User: The target is an ASCH domain-containing protein, or possibly one domain of it, with this sequence: MKTLKFKPYFFEPLRSRKKMSTIRKSDKGLKKGDLVECWFEGTGFCLLRVVRRVEQVKFKDLKHNHAWFEGYRHVDLLKHELKSIYPDICGDTVLFQIIFERPTLPLQPFKIK

The starting design is a 79-residue minibinder: QLTIEEAFNLLYEILDKLGIGDWDASIFFSKNPFKSFKFLYVEALKVAAKEKDEEKKKNAKKKLEEIYKEVKELEKEEQ

Predicted complex (target, then binder):
Amino acid sequence: MKTLKFKPYFFEPLRSRKKMSTIRKSDKGLKKGDLVECWFEGTGFCLLRVVRRVEQVKFKDLKHNHAWFEGYRHVDLLKHELKSIYPDICGDTVLFQIIFERPTLPLQPFKIK
Amino acid sequence: QLTIEEAFNLLYEILDKLGIGDWDASIFFSKNPFKSFKFLYVEALKVAAKEKDEEKKKNAKKKLEEIYKEVKELEKEEQ
């Protein structure tokens, strides 16, 4: 099972699907159809998602639609967050937006792994 | 007698009743169920605090606290 790590404050946006993507400096080996465990650091808890697509984009080319998938109302908020995460980020930095969706298997909300 | 799995399911039901019933969008996994329950309990309280219907808010908070009390007792038994 492929995994992604998130700060715990991303739990509510991810759970509510306000955040339907993550932007990383690599594609994390993820492609359309992959099942991904989204682990919240330090909680021992994860959400399950399916990769819908992976899009490559430069930092300077981020637009409103990228911000919307990330749960931001404005691209400037997204860019501010990315600069905080990646201090060396510049306009030509290549990023990967991993867009995901809920699984088609509506199961019990809890499993012990 | 409440199991930890039942506690998670009850917490899910409370959140569903608060109108955030899209919890079926995810399969939840836990490697440390007591730690994970505490995390989810805190998040559920935040959701309940946003509820505008004061009676629903009170009822949800009361039920969440009752479940968490049971989970804490269950944790003591496991130690």
């Amino acid at each position: 099972m492929k995994t992604l790590k998130f700060k715990p404050y991303f739990f509510e946006p991810l759970r509510s699907r306000k955040k339907m993507s993550t932007i990383r400096k690599s594609d994390k080996g993820l492609k359309k159809g992959d099942l991904v465990e989204c682990w919240f650091e330090g909680t021992g808890f994860c959400l399950l998602r399916v990769v819908r697509r992976v899009e490559q984009v430069k930092f300077k080319d981020l637009k409103h639609n990228h911000a919307w998938f990330e749960g931001y109302r404005h691209v400037d908020l997204l860019k501010h967050e990315l600069k905080s995460i990646y201090p060396d980020i510049c306009g030509d930095t290549v990023l990967f937006q991993i867009i995901f969706e809920r699984p088609t298997l509506p199961l019990q909300p809890f499993k012990i792994k | 007698q409440l199991t930890i799995e039942e506690a998670f399911n009850l917490l899910y039901e409370i959140l569903d009743k608060l109108g955030i019933g899209d919890w079926d969008a995810s399969i939840f996994f836990s490697k440390n169920p007591f730690k994970s329950f505490k995390f989810l309990y805190v998040e559920a309280l935040k959701v309940a605090a946003k509820e505008k219907d004061e009676e629903k808010k009170k009822n949800a908070k009361k039920k969440l606290e009752e479940i968490y009390k049971e989970v804490k007792e269950l944790e003591k038994e496991e130690q």

How does it sit on the target?

Advisor: A short binder strand, Phe28 to Ser30, pairs with the target's backbone at Cys46, Lys111 and Lys113. The binder's first helix lies against target Pro109 and Phe110, while its second covers Phe11, Thr43 and Phe45. The loop before the strand reaches several target arginines. All structures and scored effects here are computer predictions, not measurements.

User: With that design as the template, what does N9L do in the first round?

Advisor: It scores far below the template. Binder Asn9, in the first helix, only grazes target Pro109. The leucine variant has no reliable predicted placement, and so small an original contact doesn't explain the drop.

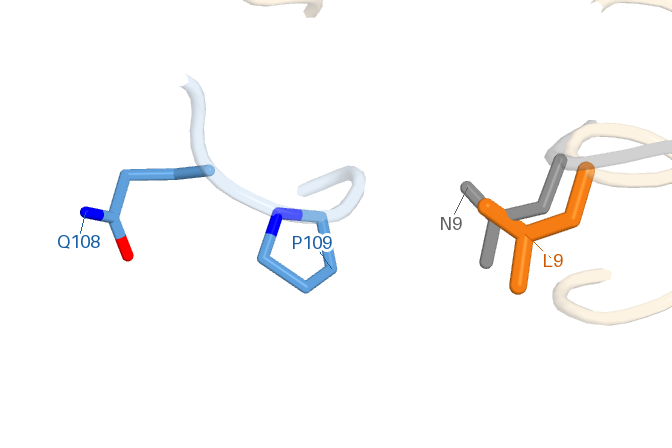
N9L near target Gln108 and Pro109, with the old side chain gray, the new one orange and target residues blue. Each close-up shows one of several predicted models, with close polar atoms joined by dashes; some don't hold up in repeat predictions, and the text doesn't count them.

User: What about S26N together with E43M?

Advisor: The pair scores below the template. Binder Ser26 hydrogen-bonds to target Arg49 from the loop, and Glu43 rests on target Phe11 from the second helix. The variant's position is uncertain, and neither edit can be singled out.

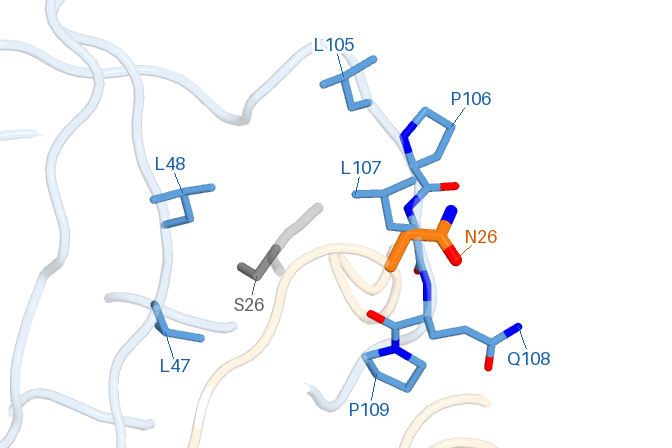
S26N, laid onto the template's pose, near target Leu47, Leu48 and Leu105 to Pro109.

User: How does K31R fare?

Advisor: Its score falls below the template's. Just past the strand, binder Lys31 lies against target Trp39 and makes a backbone bond with Gly44. Arginine keeps the charge, but its broader tip may fit less well. Without a dependable pose, that remains a guess.

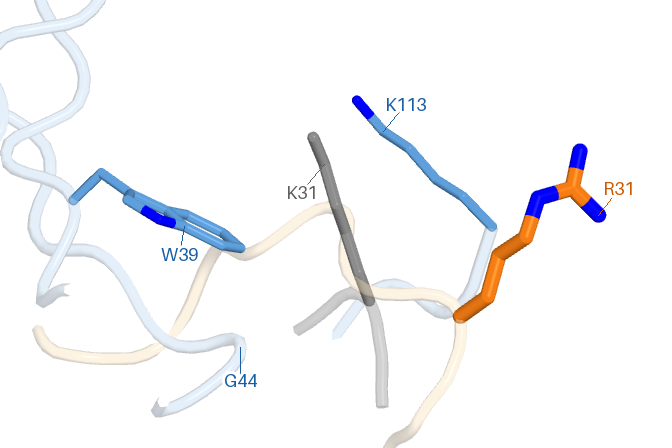
K31R beside target Trp39, Gly44 and Lys113.

User: And F28L with F39L?

Advisor: Together they score far below the template. In the strand, binder Phe28 contacts target Phe45 and Leu47, while Phe39 in the second helix meets target Phe11 and Thr43. The variant cannot be placed with confidence. Two smaller side chains may leave this hydrophobic patch underfilled, though either edit could be responsible.

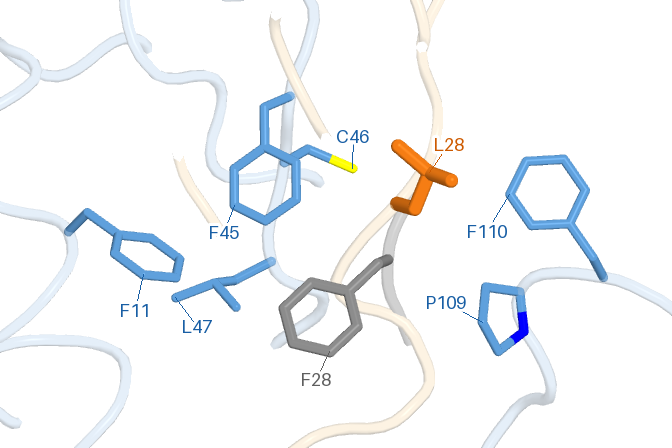
F28L among target Phe11, Phe45, Leu47 and Phe110.

User: What happens with S30A and N32E?

Advisor: This pair scores above the template and replaces it. Binder Ala30 keeps the serine's backbone bonds to target Lys111 and Lys113 but gives up its contact with Phe110. In the following loop, Glu32 skims target Gly44 just as the asparagine does. Elsewhere, binder Phe8 gains target Phe45, and Ser26 loses its bond to Arg49. These shifts don't clearly explain the gain, and the credit belongs to the pair.

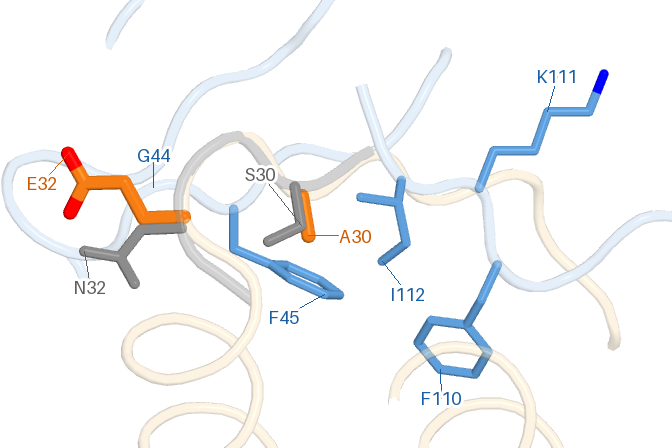
S30A and N32E near target Gly44, Phe45 and Phe110 to Ile112.

User: What does D22P do to this template?

Advisor: It scores far below it. In the loop, binder Asp22 makes a backbone hydrogen bond to target Arg15, whereas proline leans on Arg102 instead. Binder Phe8 also loses target Phe45, and Tyr12 and Phe28 lose Pro109. Proline has neither an amide hydrogen nor a charge, and it restricts the backbone, so it probably suits this arginine-facing loop poorly.

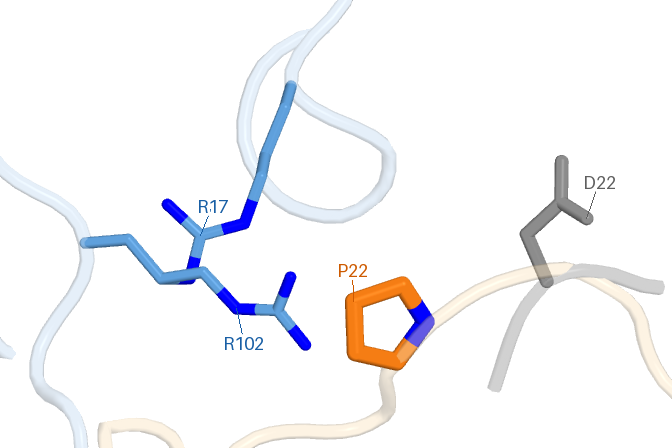
D22P near target Arg17 and Arg102, with the template laid onto the variant's pose.

User: How about I27E?

Advisor: It scores above the template and is carried forward. Binder Ile27, just before the strand, lies against target Leu48 and bonds to its backbone. Glutamate keeps the backbone bond and trades the hydrophobic contact for salt bridges with Arg49 and Arg102, the likely source of the gain. The neighbors adjust too: binder Phe28 reaches target Arg15, Phe29 reaches Pro109 and Ala30 reaches Phe45. The same Phe8, Tyr12 and Phe28 contacts disappear as in the previous round, so those losses alone need not be costly.

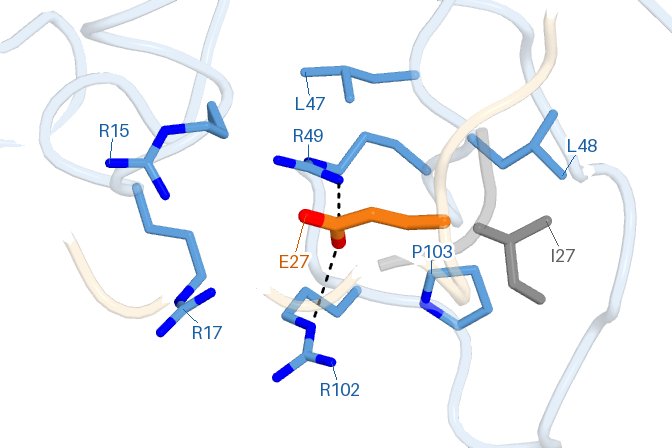
I27E beside target Leu48, Arg49 and Arg102.

User: Where does E5R land?

Advisor: Below the template. Binder Glu5, in the first helix, only brushes target Phe110, Lys111 and Lys113. Arginine makes fuller contact, with Phe110 and Ile112, but putting a positive charge near two target lysines may outweigh that.

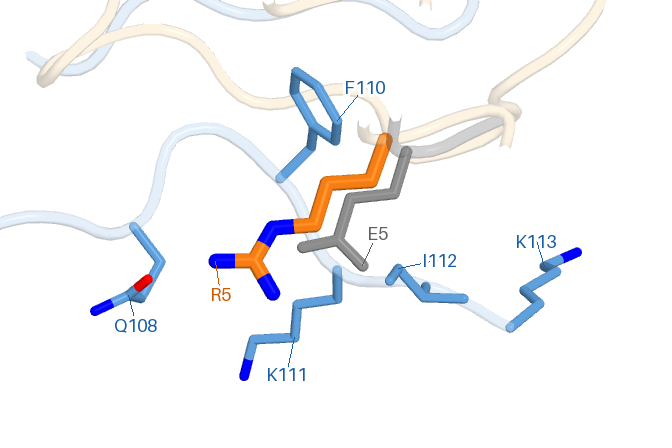
E5R near target Phe110, Lys111, Ile112 and Lys113.

User: And L40M, in the second helix?

Advisor: That scores far below the template. Both leucine and methionine sit against target Phe11 and Phe45. Elsewhere, binder Asp22 swaps its backbone bond to target Arg15 for a salt bridge, Phe29 moves from Pro109 to Lys111, and Ala30 loses Phe110. Since position 40 keeps its partners, leucine's particular shape may be what matters.

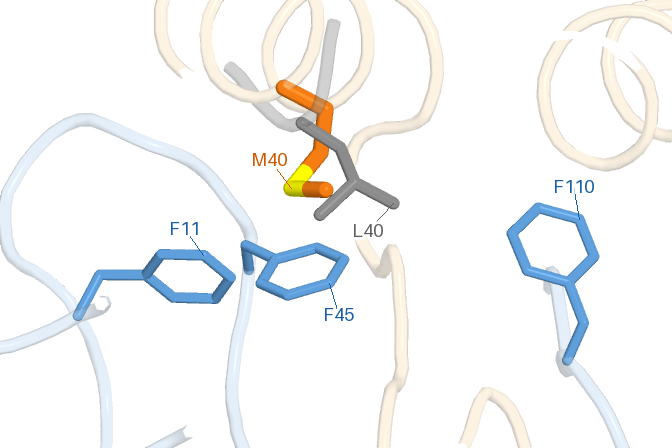
L40M with target Phe11, Phe45 and Phe110.

User: What comes of S26D?

Advisor: It scores about level with the template, which stays as it is. Binder Ser26 now only grazes target Arg102, Leu107 and Pro109, and aspartate is similarly remote from Leu48 and Leu107. Binder Asp22 gains a salt bridge to target Arg15, while Ala30 loses Phe45. The added charge finds no partner, which may be why little changes.

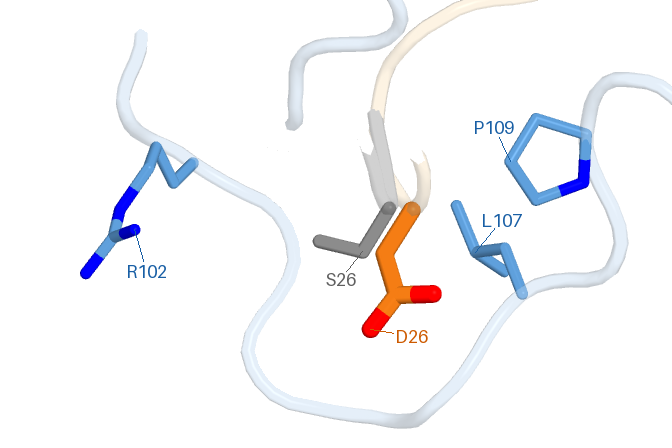
S26D near target Arg102, Leu107 and Pro109.

User: How does E43L do?

Advisor: It comes in below the template. Leucine contacts target Phe11 just as binder Glu43 does, so the extra hydrophobicity brings no new partner. Binder Asp22 loses its backbone bond to target Arg15, Phe39 loses Phe45, and Phe29 shifts from Pro109 to Lys111. This spot may prefer a side chain with a polar tip.

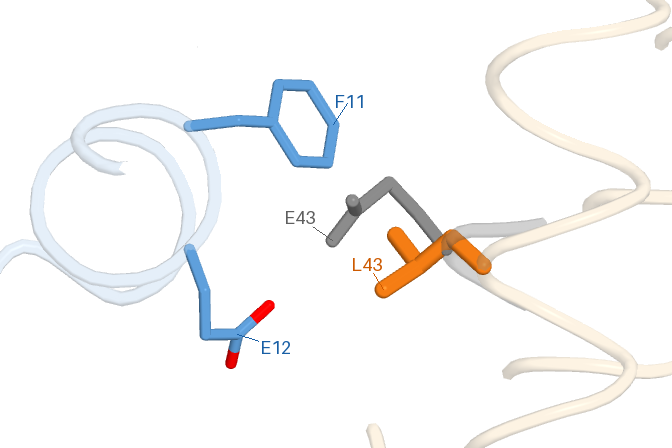
E43L beside target Phe11 and Glu12.

User: What about F29V, in the strand?

Advisor: The valine variant scores above the template and takes its place. Binder Phe29 lies against target Cys46 and Pro109, whereas valine contacts Leu48 and Lys111, keeping the backbone bond with Cys46. Binder Asp22 adds a salt bridge to target Arg15, though Ala30 loses Phe45 and Phe110. Valine's branched shape favors strands, and it plausibly fits between these neighbors more neatly than a ring.

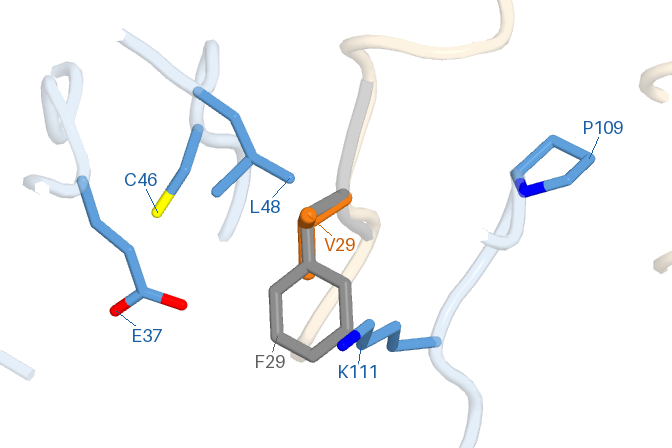
F29V among target Cys46, Leu48, Pro109 and Lys111.

User: And V29S at the same position?

Advisor: Serine scores far below the template. The backbone bond with target Cys46 survives, but valine's contacts with Leu48 and Lys111 vanish, as does binder Asp22's backbone bond to target Arg15. Taken with the phenylalanine result, this suggests the position needs a hydrophobic side chain, preferably a compact one.

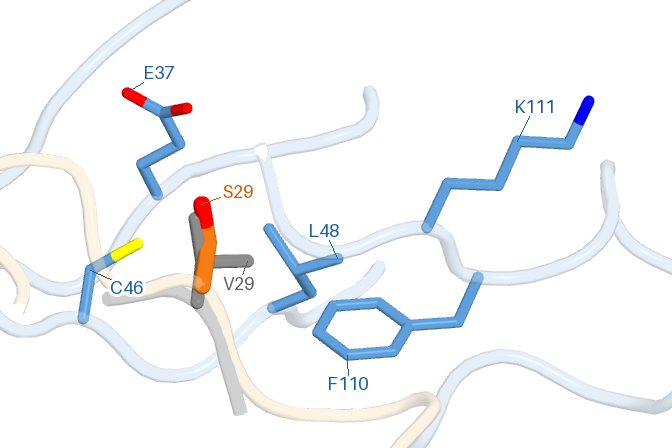
V29S near target Cys46, Leu48 and Lys111.

User: How does D22P fare on the current template?

Advisor: Again it scores far below. Here binder Asp22 holds target Arg15 through both a backbone bond and a salt bridge. The proline variant has no trustworthy pose, but proline cannot form that salt bridge and may also distort the loop.

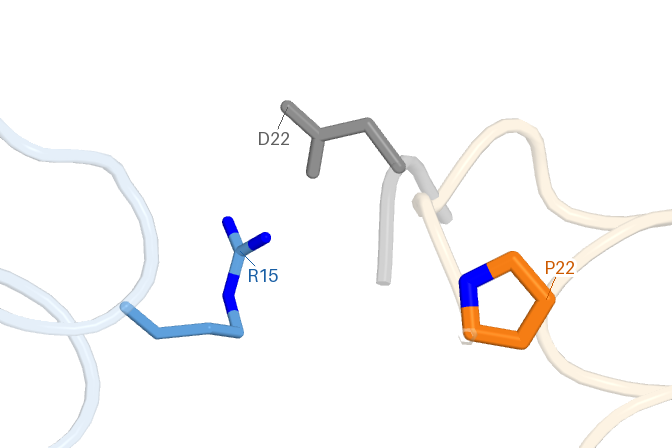
D22P, laid onto the template's pose, beside target Arg15.

User: What does L40F do?

Advisor: Its score is far below the template's. Phenylalanine meets the same target rings as binder Leu40, Phe11 and Phe45. The variant even adds contacts, from binder Ser26 to target Leu107 and from Val29 to Cys46, plus a backbone bond between Phe28 and target Lys111. Those don't explain the drop, but as with methionine, a poorer shape match is plausible.

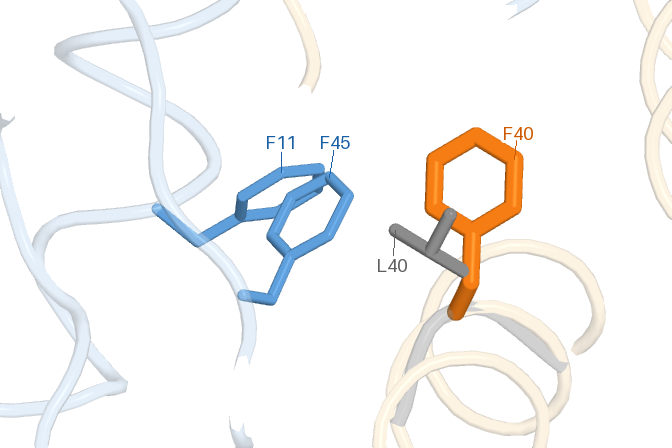
L40F against target Phe11 and Phe45.

User: And E43L on this template?

Advisor: This time it scores far below. Either side chain still touches target Phe11. Binder Glu27 gains a salt bridge to target Arg17, Val29 gains Cys46 and Ala30 gains Phe45, but Asp22 loses its salt bridge to Arg15 and Phe39 loses Phe45. Both E43L rounds thus weaken the hold on target Arg15 and Phe45, which may account for the cost.

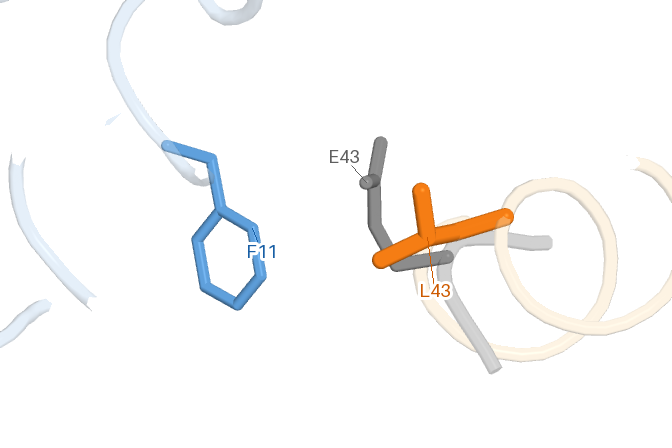
E43L next to target Phe11.

User: Which design is best overall?

Advisor: The one carrying S30A, N32E, I27E and F29V. It scores far above the start, and its interface is predicted with confidence.

Its sequence is: QLTIEEAFNLLYEILDKLGIGDWDASEFVAKEPFKSFKFLYVEALKVAAKEKDEEKKKNAKKKLEEIYKEVKELEKEEQ

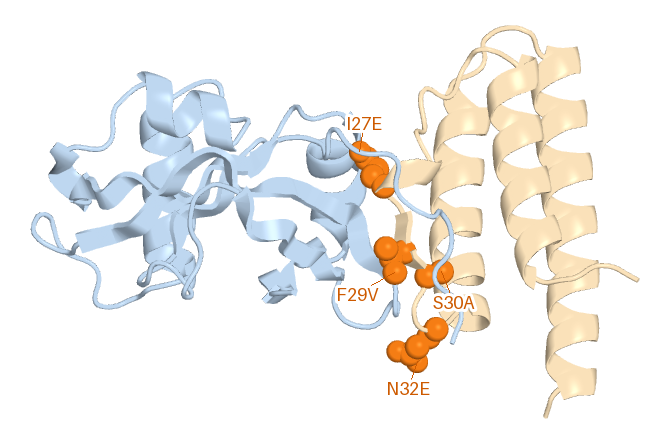
The final complex, with the target pale blue, the binder pale orange and side chains that differ from the start as orange spheres.

User: So what does this target want from a binder?

Advisor: The predictions favor backbone pairing along target Gly44, Cys46 and Leu48, with a compact hydrophobic residue at binder position 29. Valine does better there than phenylalanine, and much better than serine.

They also favor covering target Phe11, Phe45 and Leu47 with binder Phe28, Phe39 and Leu40, flanked by Trp23 and Glu43. Position 40 prefers leucine to methionine or phenylalanine, and the two phenylalanines should not both shrink to leucine.

The binder's loop does best with acids that find partners: Asp22 with target Arg15, and Glu27 with Arg49 and Arg102. Binder Asp24 also pairs with Arg102, though no edit tests it. Ala30 and Glu32 are favored as a pair, and Lys31, which ends up bridging to target Glu37, is preferred to arginine.

The predictions argue against proline at binder position 22, arginine at 5, and leucine at 9 or 43. On this surface, matching shape and charge appears to count for more than adding contacts.